Nanobody design against a DUF1465 family protein

The site on this DUF1465 family protein, from an Alphaproteobacteria bacterium, is a mostly helical surface where leucine, methionine and phenylalanine side chains lie among charged ones. A binder has to cover the nonpolar patches while leaving the nearby charges either paired or open to water. All structures here come from a model, and every effect on binding is predicted from them rather than measured.

Target sequence: MARLLLDRTFDEILDLLVEARDCATAMRRRPVARRIGVAEIRASSEALRVTSRLTHAMAWVMVQKAVHAGEITPEEASAEEHRLGGQSVCLTEAEAEMLADLPPRLDSLLTRSLAIYRRIERLDRLREAHLSS

Starting nanobody: QVQLQESGGGLVQAGGSLRLSCAAAGRTFDIFVVGWFRQAPGKEREFVGTMFWLIGKTYYADSVKGRFIISRDNAKNTVYLQMNSLKPEDTAVYYCAAKDLSVRSGDLYDYWGQGTQVTVSS

Modelled complex:
Amino acid sequence: MARLLLDRTFDEILDLLVEARDCATAMRRRPVARRIGVAEIRASSEALRVTSRLTHAMAWVMVQKAVHAGEITPEEASAEEHRLGGQSVCLTEAEAEMLADLPPRLDSLLTRSLAIYRRIERLDRLREAHLSS
Amino acid sequence: QVQLQESGGGLVQAGGSLRLSCAAAGRTFDIFVVGWFRQAPGKEREFVGTMFWLIGKTYYADSVKGRFIISRDNAKNTVYLQMNSLKPEDTAVYYCAAKDLSVRSGDLYDYWGQGTQVTVSS
């Protein structure tokens, strides 16, 4: 993967991680009674899903950047533990009606975090296919 | 300013164990990832292991896998490196490093500790 694409992807994920943190902080400032309802429990679960997506994607990107920095070899980076992880949580999407009460910022983060996760998933598959050929 | 400080290094016989600690001093920061590195005299810095804070996922260099364990104590805001079955080739200065979500930088890690010496005698 080209170094410039990695740098832009790293920055994009970092920006979303910061935004997800800010969103979670705002959610915690709500009164306790609002935080224990079914809708608020779902919002907390979805915020965790956003963070999981971005963290797994960043872990993958950081391994690739370490290769470009000469800190690890491409062979070390091809190990199974360095493949994109978290698919069972990260590829899950809730039904639209179950998410109707989400803060708009969280809804936007859900869309954008999934898009990034799927982009990294495609890059991970392409790298695996290249190494196998 | 955030300062990382390693502790727990020292001299140990081969086959022994040590636990290193990495603690932050100064302002609180949003830990995203913590890495452990080591450098023996005359060699390049070597990756040892890393932990992604929120998902608990850890990665280890092949040379330490199964012997070293990264863990954390959220109450103390501290990361540990448990080193078991130590070998003379584990002798090095050990560094912790951290990525802070509030620092806008392209670097993989924003802060580095000063290092702690680990010496494994035969």
């Amino acid at each position: 993967m080209a170094r410039l694409l990695l740098d832009r992807t790293f920055d994009e994920i970092l920006d979303l991680l910061v935004e997800a943190r800010d969103c979670a902080t705002a959610m915690r400032r709500r009164p306790v009674a609002r935080r224990i309802g079914v809708a608020e429990i779902r919002a907390s679960s979805e915020a965790l899903r956003v963070t999981s997506r971005l963290t797994h994607a960043m872990a993958w990107v950081m391994v690739q950047k370490a290769v470009h920095a000469g800190e690890i070899t491409p062979e070390e980076a091809s190990a199974e533990e360095h493949r994109l992880g978290g698919q069972s949580v990260c590829l899950t999407e809730a039904e639209a009606e179950m998410l109707a009460d989400l803060p708009p910022r969280l809804d936007s983060l859900l869309t954008r975090s999934l898009a990034i996760y799927r982009r990294i998933e495609r890059l991970d598959r392409l790298r695996e296919a290249h190494l196998s050929s | 300013q955030v300062q990382l400080q390693e502790s727990g290094g020292g001299l140990v016989q081969a086959g022994g164990s040590l636990r290193l600690s990495c603690a932050a001093a100064g302002r609180t920061f949003d830990i995203f990832v913590v890495g452990w590195f080591r450098q023996a005299p005359g060699k390049e810095r070597e990756f040892v292991g890393t932990m992604f804070w929120l998902i608990g996922k850890t990665y280890y260099a092949d040379s330490v896998k199964g012997r070293f364990i990264i863990s954390r104590d959220n109450a103390k805001n501290t990361v540990y490196l448990q080193m078991n079955s130590l070998k003379p080739e584990d002798t090095a200065v050990y560094y912790c490093a951290a990525k802070d979500l509030s620092v806008r930088s392209g670097d993989l890690y924003d802060y580095w500790g000063q290092g702690t010496q680990v010496t494994v005698s035969s």

Numbering is sequential along each chain and follows no antibody scheme. At the start, binder F32, V33, F52, L101 and L108 cover a patch that includes target L17, M58, A59 and M62. Binder D30, R45, K65 and R104 form salt bridges with target R21, E71, E81 and D15, respectively. Each variant is made from, and compared with, the best design so far, called the working design.

1. With L54Q+R104F, computed binding goes down. In the working design, CDR2 L54 rests on target T51 and CDR3 R104 pairs with target D15. The variant has no reliable pose, so its contacts are unknown. Phenylalanine cannot keep the salt bridge, which may explain part of the loss.

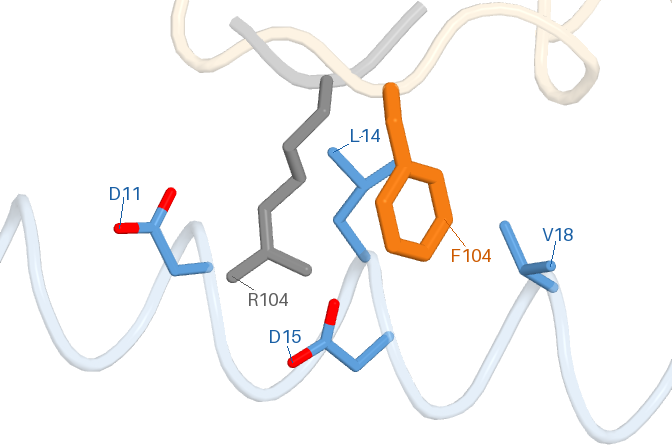
R104F beside target D11, L14, D15 and V18, with the old side chain gray, the new one orange and target residues blue. The close-ups each come from a single predicted structure, whose polar contacts are dashed; some don't hold up in repeat predictions, and the text doesn't count them.

2. S102E+D107F sends computed binding down. These CDR3 residues originally just graze the target, S102 at R21 and D107 at F10. An acid near arginine and a ring near phenylalanine look complementary, but the model cannot place the variant with confidence, and the old contacts do not explain the drop.

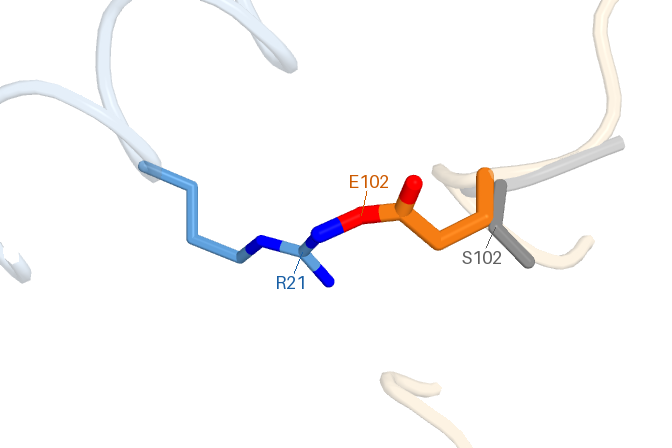
S102E beside target R21.

3. Computed binding goes far down with F32W+Y59N+L101Q. Beforehand, binder F32 lies against target L17, T55 and M58, binder Y59 against target E81 and H82, and binder L101 against target L17. No dependable pose emerges. A bulkier ring and a polar amide may both fit poorly around target L17, though losing the tyrosine could also matter.

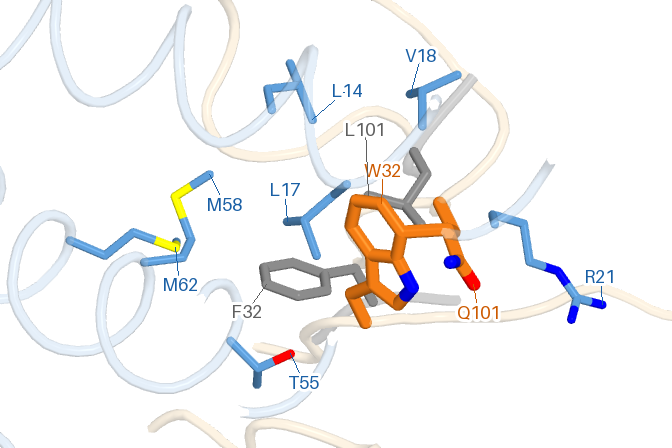
F32W and L101Q among target L14, L17, V18, T55 and M58.

4. G106Q+L108F leaves computed binding about level. In CDR3, G106 only brushes target F10 and K65, whereas Q106 hydrogen-bonds to target D11, K65 and the backbone of D7. Binder F108 covers target M62, K65 and A66 as leucine does, and binder K99 loses target F10. The added polar contacts bring no net gain, and the starting sequence remains the working design.

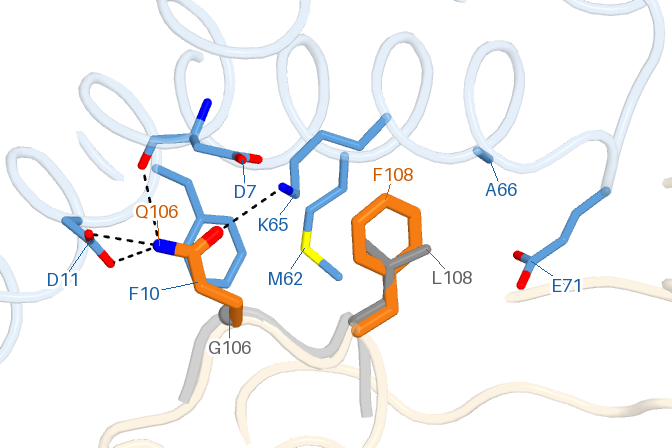
G106Q and L108F with target D7, D11, M62, K65 and A66.

5. For G106I+L108W, computed binding goes down sharply. The glycine near target F10 gains a branched side chain, and the leucine on target M62, K65 and A66 becomes a large indole. Crowding is a plausible cause, but there is no trustworthy pose to confirm it.

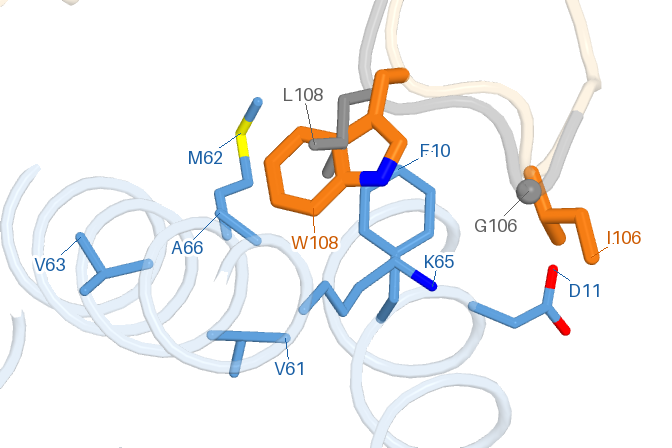
G106I and L108W with target F10, M62, K65 and A66.

6. With L101I+S102N, computed binding goes up. Binder L101 meets only target L17, while I101 spans L14, L17 and V18. Binder N102 stays marginal near target V18 and R21, and binder R104 now leans on target D11 and L14. Isoleucine branches closer to the backbone and may fit this helix face better, although neither mutation is tested alone. Both are carried forward.

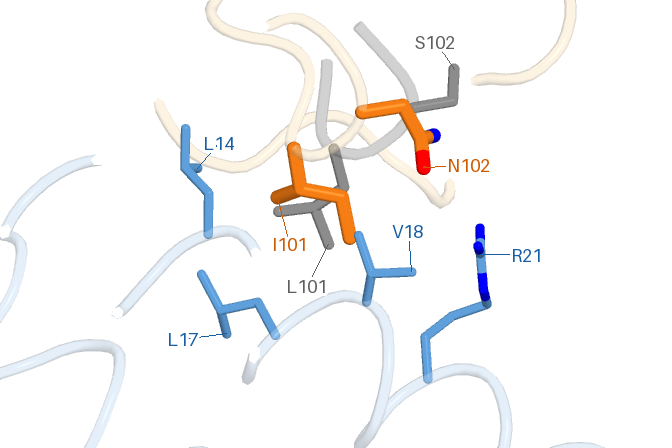
L101I and S102N with target L14, L17, V18 and R21.

7. V33I+F52L moves computed binding up. In CDR1, I33 keeps target M62 and adds F10, while in CDR2, L52 keeps target M58, A59 and M62 but gives up T55. Binder F47, L54 and K57 gain target E71, T55 and A59, respectively, as binder F29 leaves target R21 and binder Y59 leaves target E81 and H82. Such scattered changes suggest that the nanobody settles differently. The pair joins the working design.

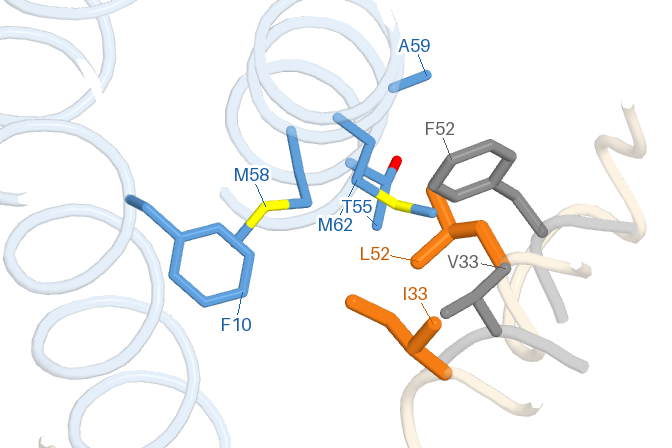
V33I and F52L with target F10, T55, M58, A59 and M62.

8. Computed binding goes down steeply with L52F+I101L. These reversions replace L52, on target M58, A59 and M62, and I101, on target L17 and V18, and the pose becomes uncertain. Since both restored residues are accommodated in the starting design, they may be less compatible with binder I33.

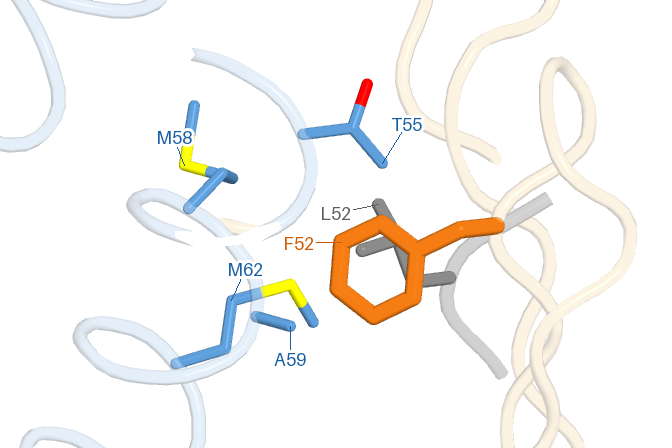
L52F with target T55, M58, A59 and M62.

9. L108V takes computed binding up. Leucine here touches target F10, M62 and K65, and valine keeps F10 and K65. Binder Y59 takes up target M62 and binder K65 pairs with target E81, while binder F32 and I101 lose target M58 and L17, respectively. The gain belongs to this one mutation, perhaps because a shorter side chain lets its neighbours rearrange around target M62. V108 is kept.

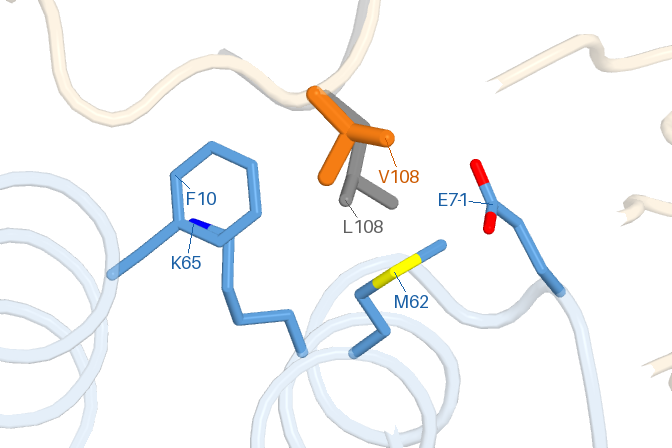
L108V with target F10, M62, K65 and E71.

10. With I33V+K99I+I101E, computed binding goes far down. Binder I33 and K99 both contact target F10 in the working design, with I33 also on target M62, and binder I101 skims target V18 and R21. The variant cannot be placed reliably. Poorer cover of target F10 or a carboxylate beside a nonpolar patch could be responsible.

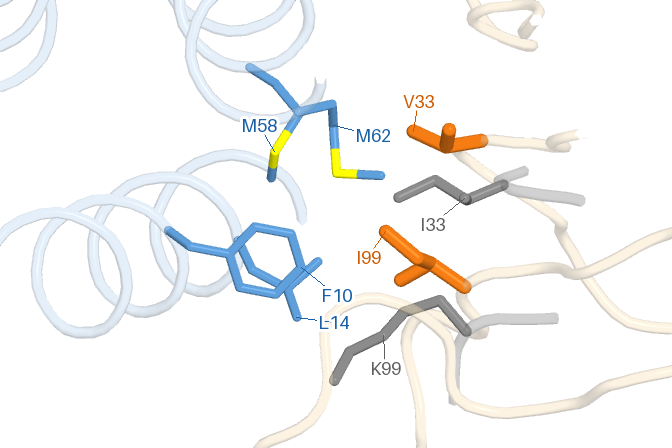
I33V and K99I with target F10, L14, M58 and M62.

11. S105K+G106K+D107I brings computed binding down. The backbone of binder G106 hydrogen-bonds to target D11 and K65, whereas K106 merely lies against D11. Binder positions 105 and 107 stay peripheral, and binder R104 comes away from target D11 and L14. Disturbing CDR3 seems to outweigh gains elsewhere, including a salt bridge from binder D30 to target R21.

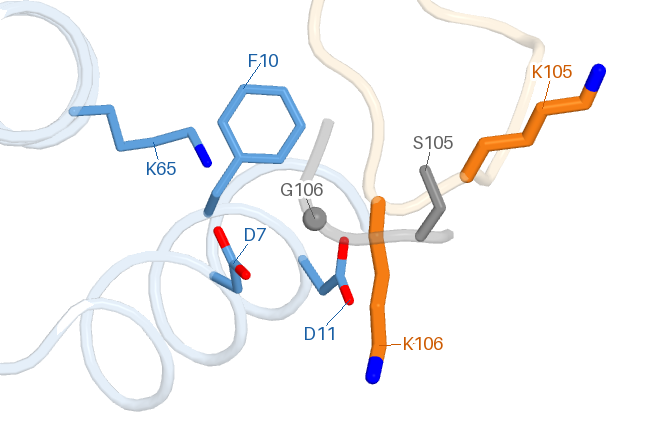
S105K and G106K with target D7, F10, D11 and K65.

12. Computed binding holds about steady with F32L. The side chain trades target L14 for L17 and M58, and binder D30 pairs with target R21. An aromatic ring appears dispensable here, but the working design keeps F32.

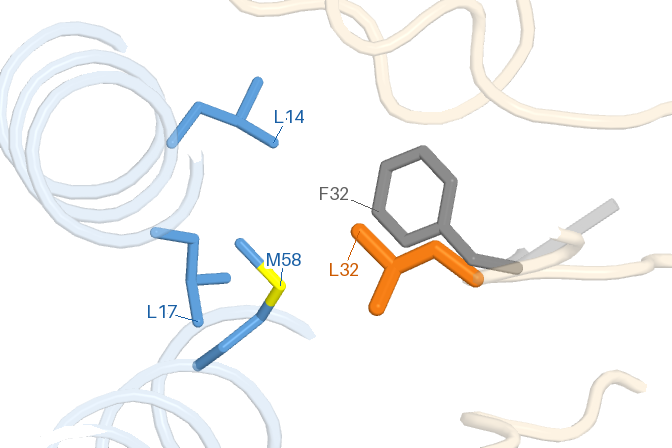
F32L with target L14, L17 and M58.

13. I55V+G106R drives computed binding far down. Binder V55 touches target T55 just as isoleucine does. Binder R106 forms a salt bridge with target D11, but the glycine's backbone hydrogen bonds disappear, binder R104 loses target D11 and L14, and binder V108 loses target F10. The new charge pair may come at the cost of the loop's fit.

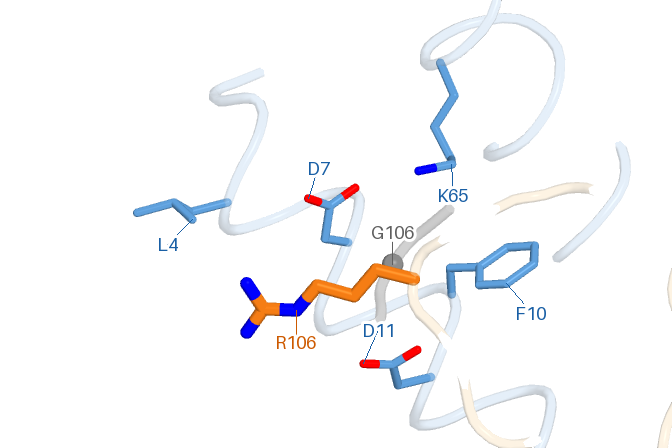
G106R with target D7, F10, D11 and K65.

14. For I33D+V103I+Y109V, computed binding goes down a long way. Binder I33 sits on target F10 and M62, while binder V103 and Y109 only graze target L14 and E71, respectively. There is no credible new pose. Burying an aspartate against nonpolar side chains is the likeliest cost, though the three mutations are not separated.

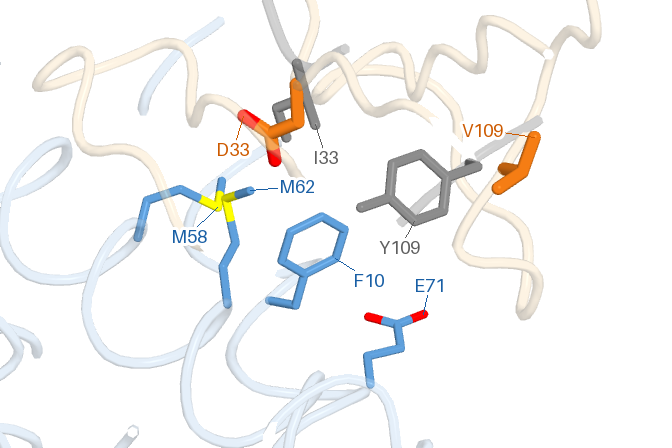
I33D and Y109V, laid onto the earlier design's pose, with target F10, M58, M62 and E71.

15. With F32L+I33A+W53L, computed binding goes up. Binder L32 shifts from target L14 to L17 and M58, binder A33 gives up target F10 and only brushes M62, and binder position 53 has no steady contact before or after. Binder D30 pairs with target R21 and framework D62 hydrogen-bonds to target T73, while binder G106 loses its backbone hydrogen bonds. F32L alone is neutral, so the other mutations probably contribute, but the contacts do not clearly show how. All three are carried forward.

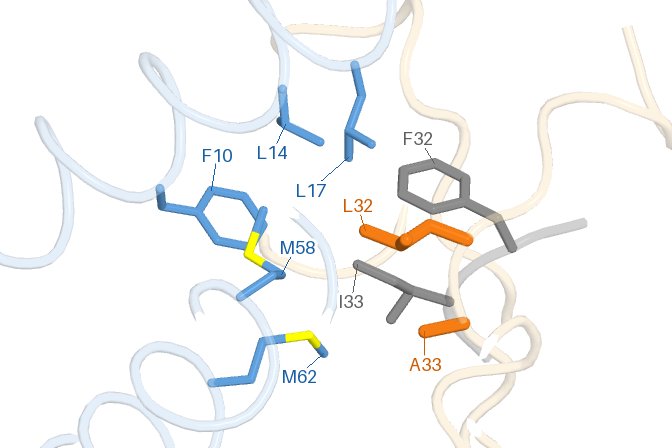
F32L and I33A with target F10, L14, L17, M58 and M62.

16. K57N makes little difference to computed binding. In CDR2, asparagine keeps the contact with target A59 but lacks lysine's hydrogen bonds to target H82 and the E81 backbone. Those bonds may be worth little in competition with water. The working design retains K57.

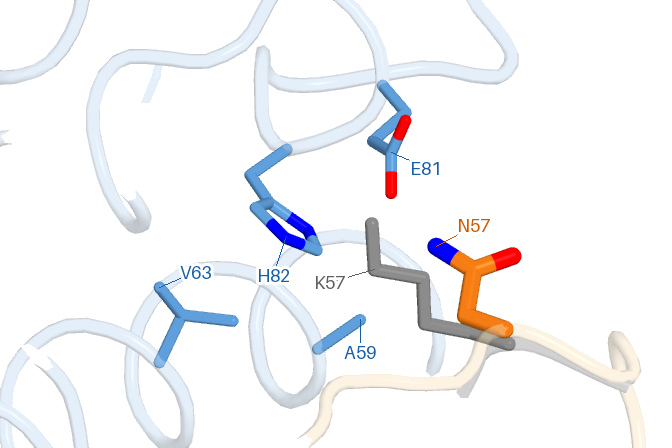
K57N with target A59, V63, E81 and H82.

17. Computed binding goes down with F29S+L52F+I101L. Binder S29 loses a faint contact with target R21, binder F52 adds target T55, and binder L101 covers the same residues as isoleucine. Elsewhere, binder L32 loses target M58 and binder D62 loses target T73. The larger ring may shift the nanobody, though its effect is not isolated.

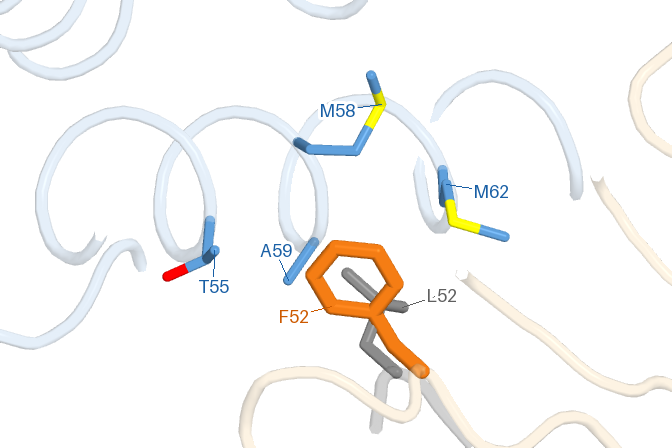
L52F with target T55, M58, A59 and M62.

18. L52Y+N102E sends computed binding far down. Binder Y52 keeps target A59 and M62 but loses M58, while position 102 goes from skimming target V18 to a salt bridge with target R21. Binder K57 loses target A59, E81 and H82, and binder Y59 moves onto the latter two. A bulky, polar-tipped ring may suit this nonpolar patch poorly, but the glutamate could share the blame.

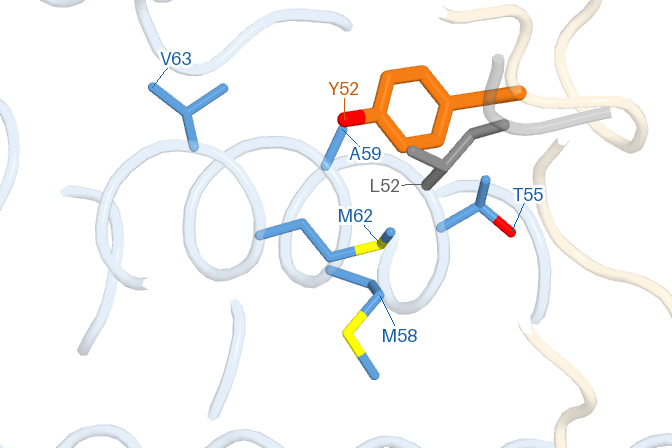
L52Y with target T55, M58, A59, M62 and V63.

The best design overall is variant 15, which carries F32L+V33A+F52L+W53L+L101I+S102N+L108V relative to the start. Its computed binding is far above that of the starting nanobody, and its interface is predicted with confidence.

Final nanobody: QVQLQESGGGLVQAGGSLRLSCAAAGRTFDILAVGWFRQAPGKEREFVGTMLLLIGKTYYADSVKGRFIISRDNAKNTVYLQMNSLKPEDTAVYYCAAKDINVRSGDVYDYWGQGTQVTVSS

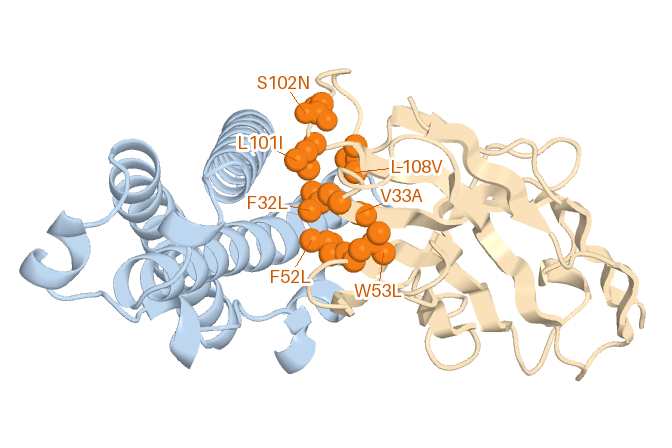
The whole final complex, with the target pale blue, the binder pale orange and side chains that differ from the start as orange spheres.

Against this target, the predictions favor a core of medium-sized aliphatic side chains: binder L52 on target M58, A59 and M62, and binder I101 on target L14, L17 and V18. Binder L32 covers target L17 and M58, although phenylalanine at that position does about as well. Valine is preferred to leucine at binder position 108, the only gain traced to a single mutation. Binder F47, I55, Y59 and K99 extend the packing. Around this core, binder D30, K65 and R104 supply opposite charges for target R21, E76/E81 and D15, respectively, and binder D62 hydrogen-bonds to target T73.

The predictions disfavor variants with aromatic rings at binder position 52, tryptophan at 32 or 108, aspartate at 33, polar residues at 101, glutamate at 102, or isoleucine, lysine or arginine in place of G106, although each of these comes with other mutations. A new salt bridge or hydrogen bond does not reliably raise computed binding, and the fit of the surrounding nonpolar surface appears to matter more.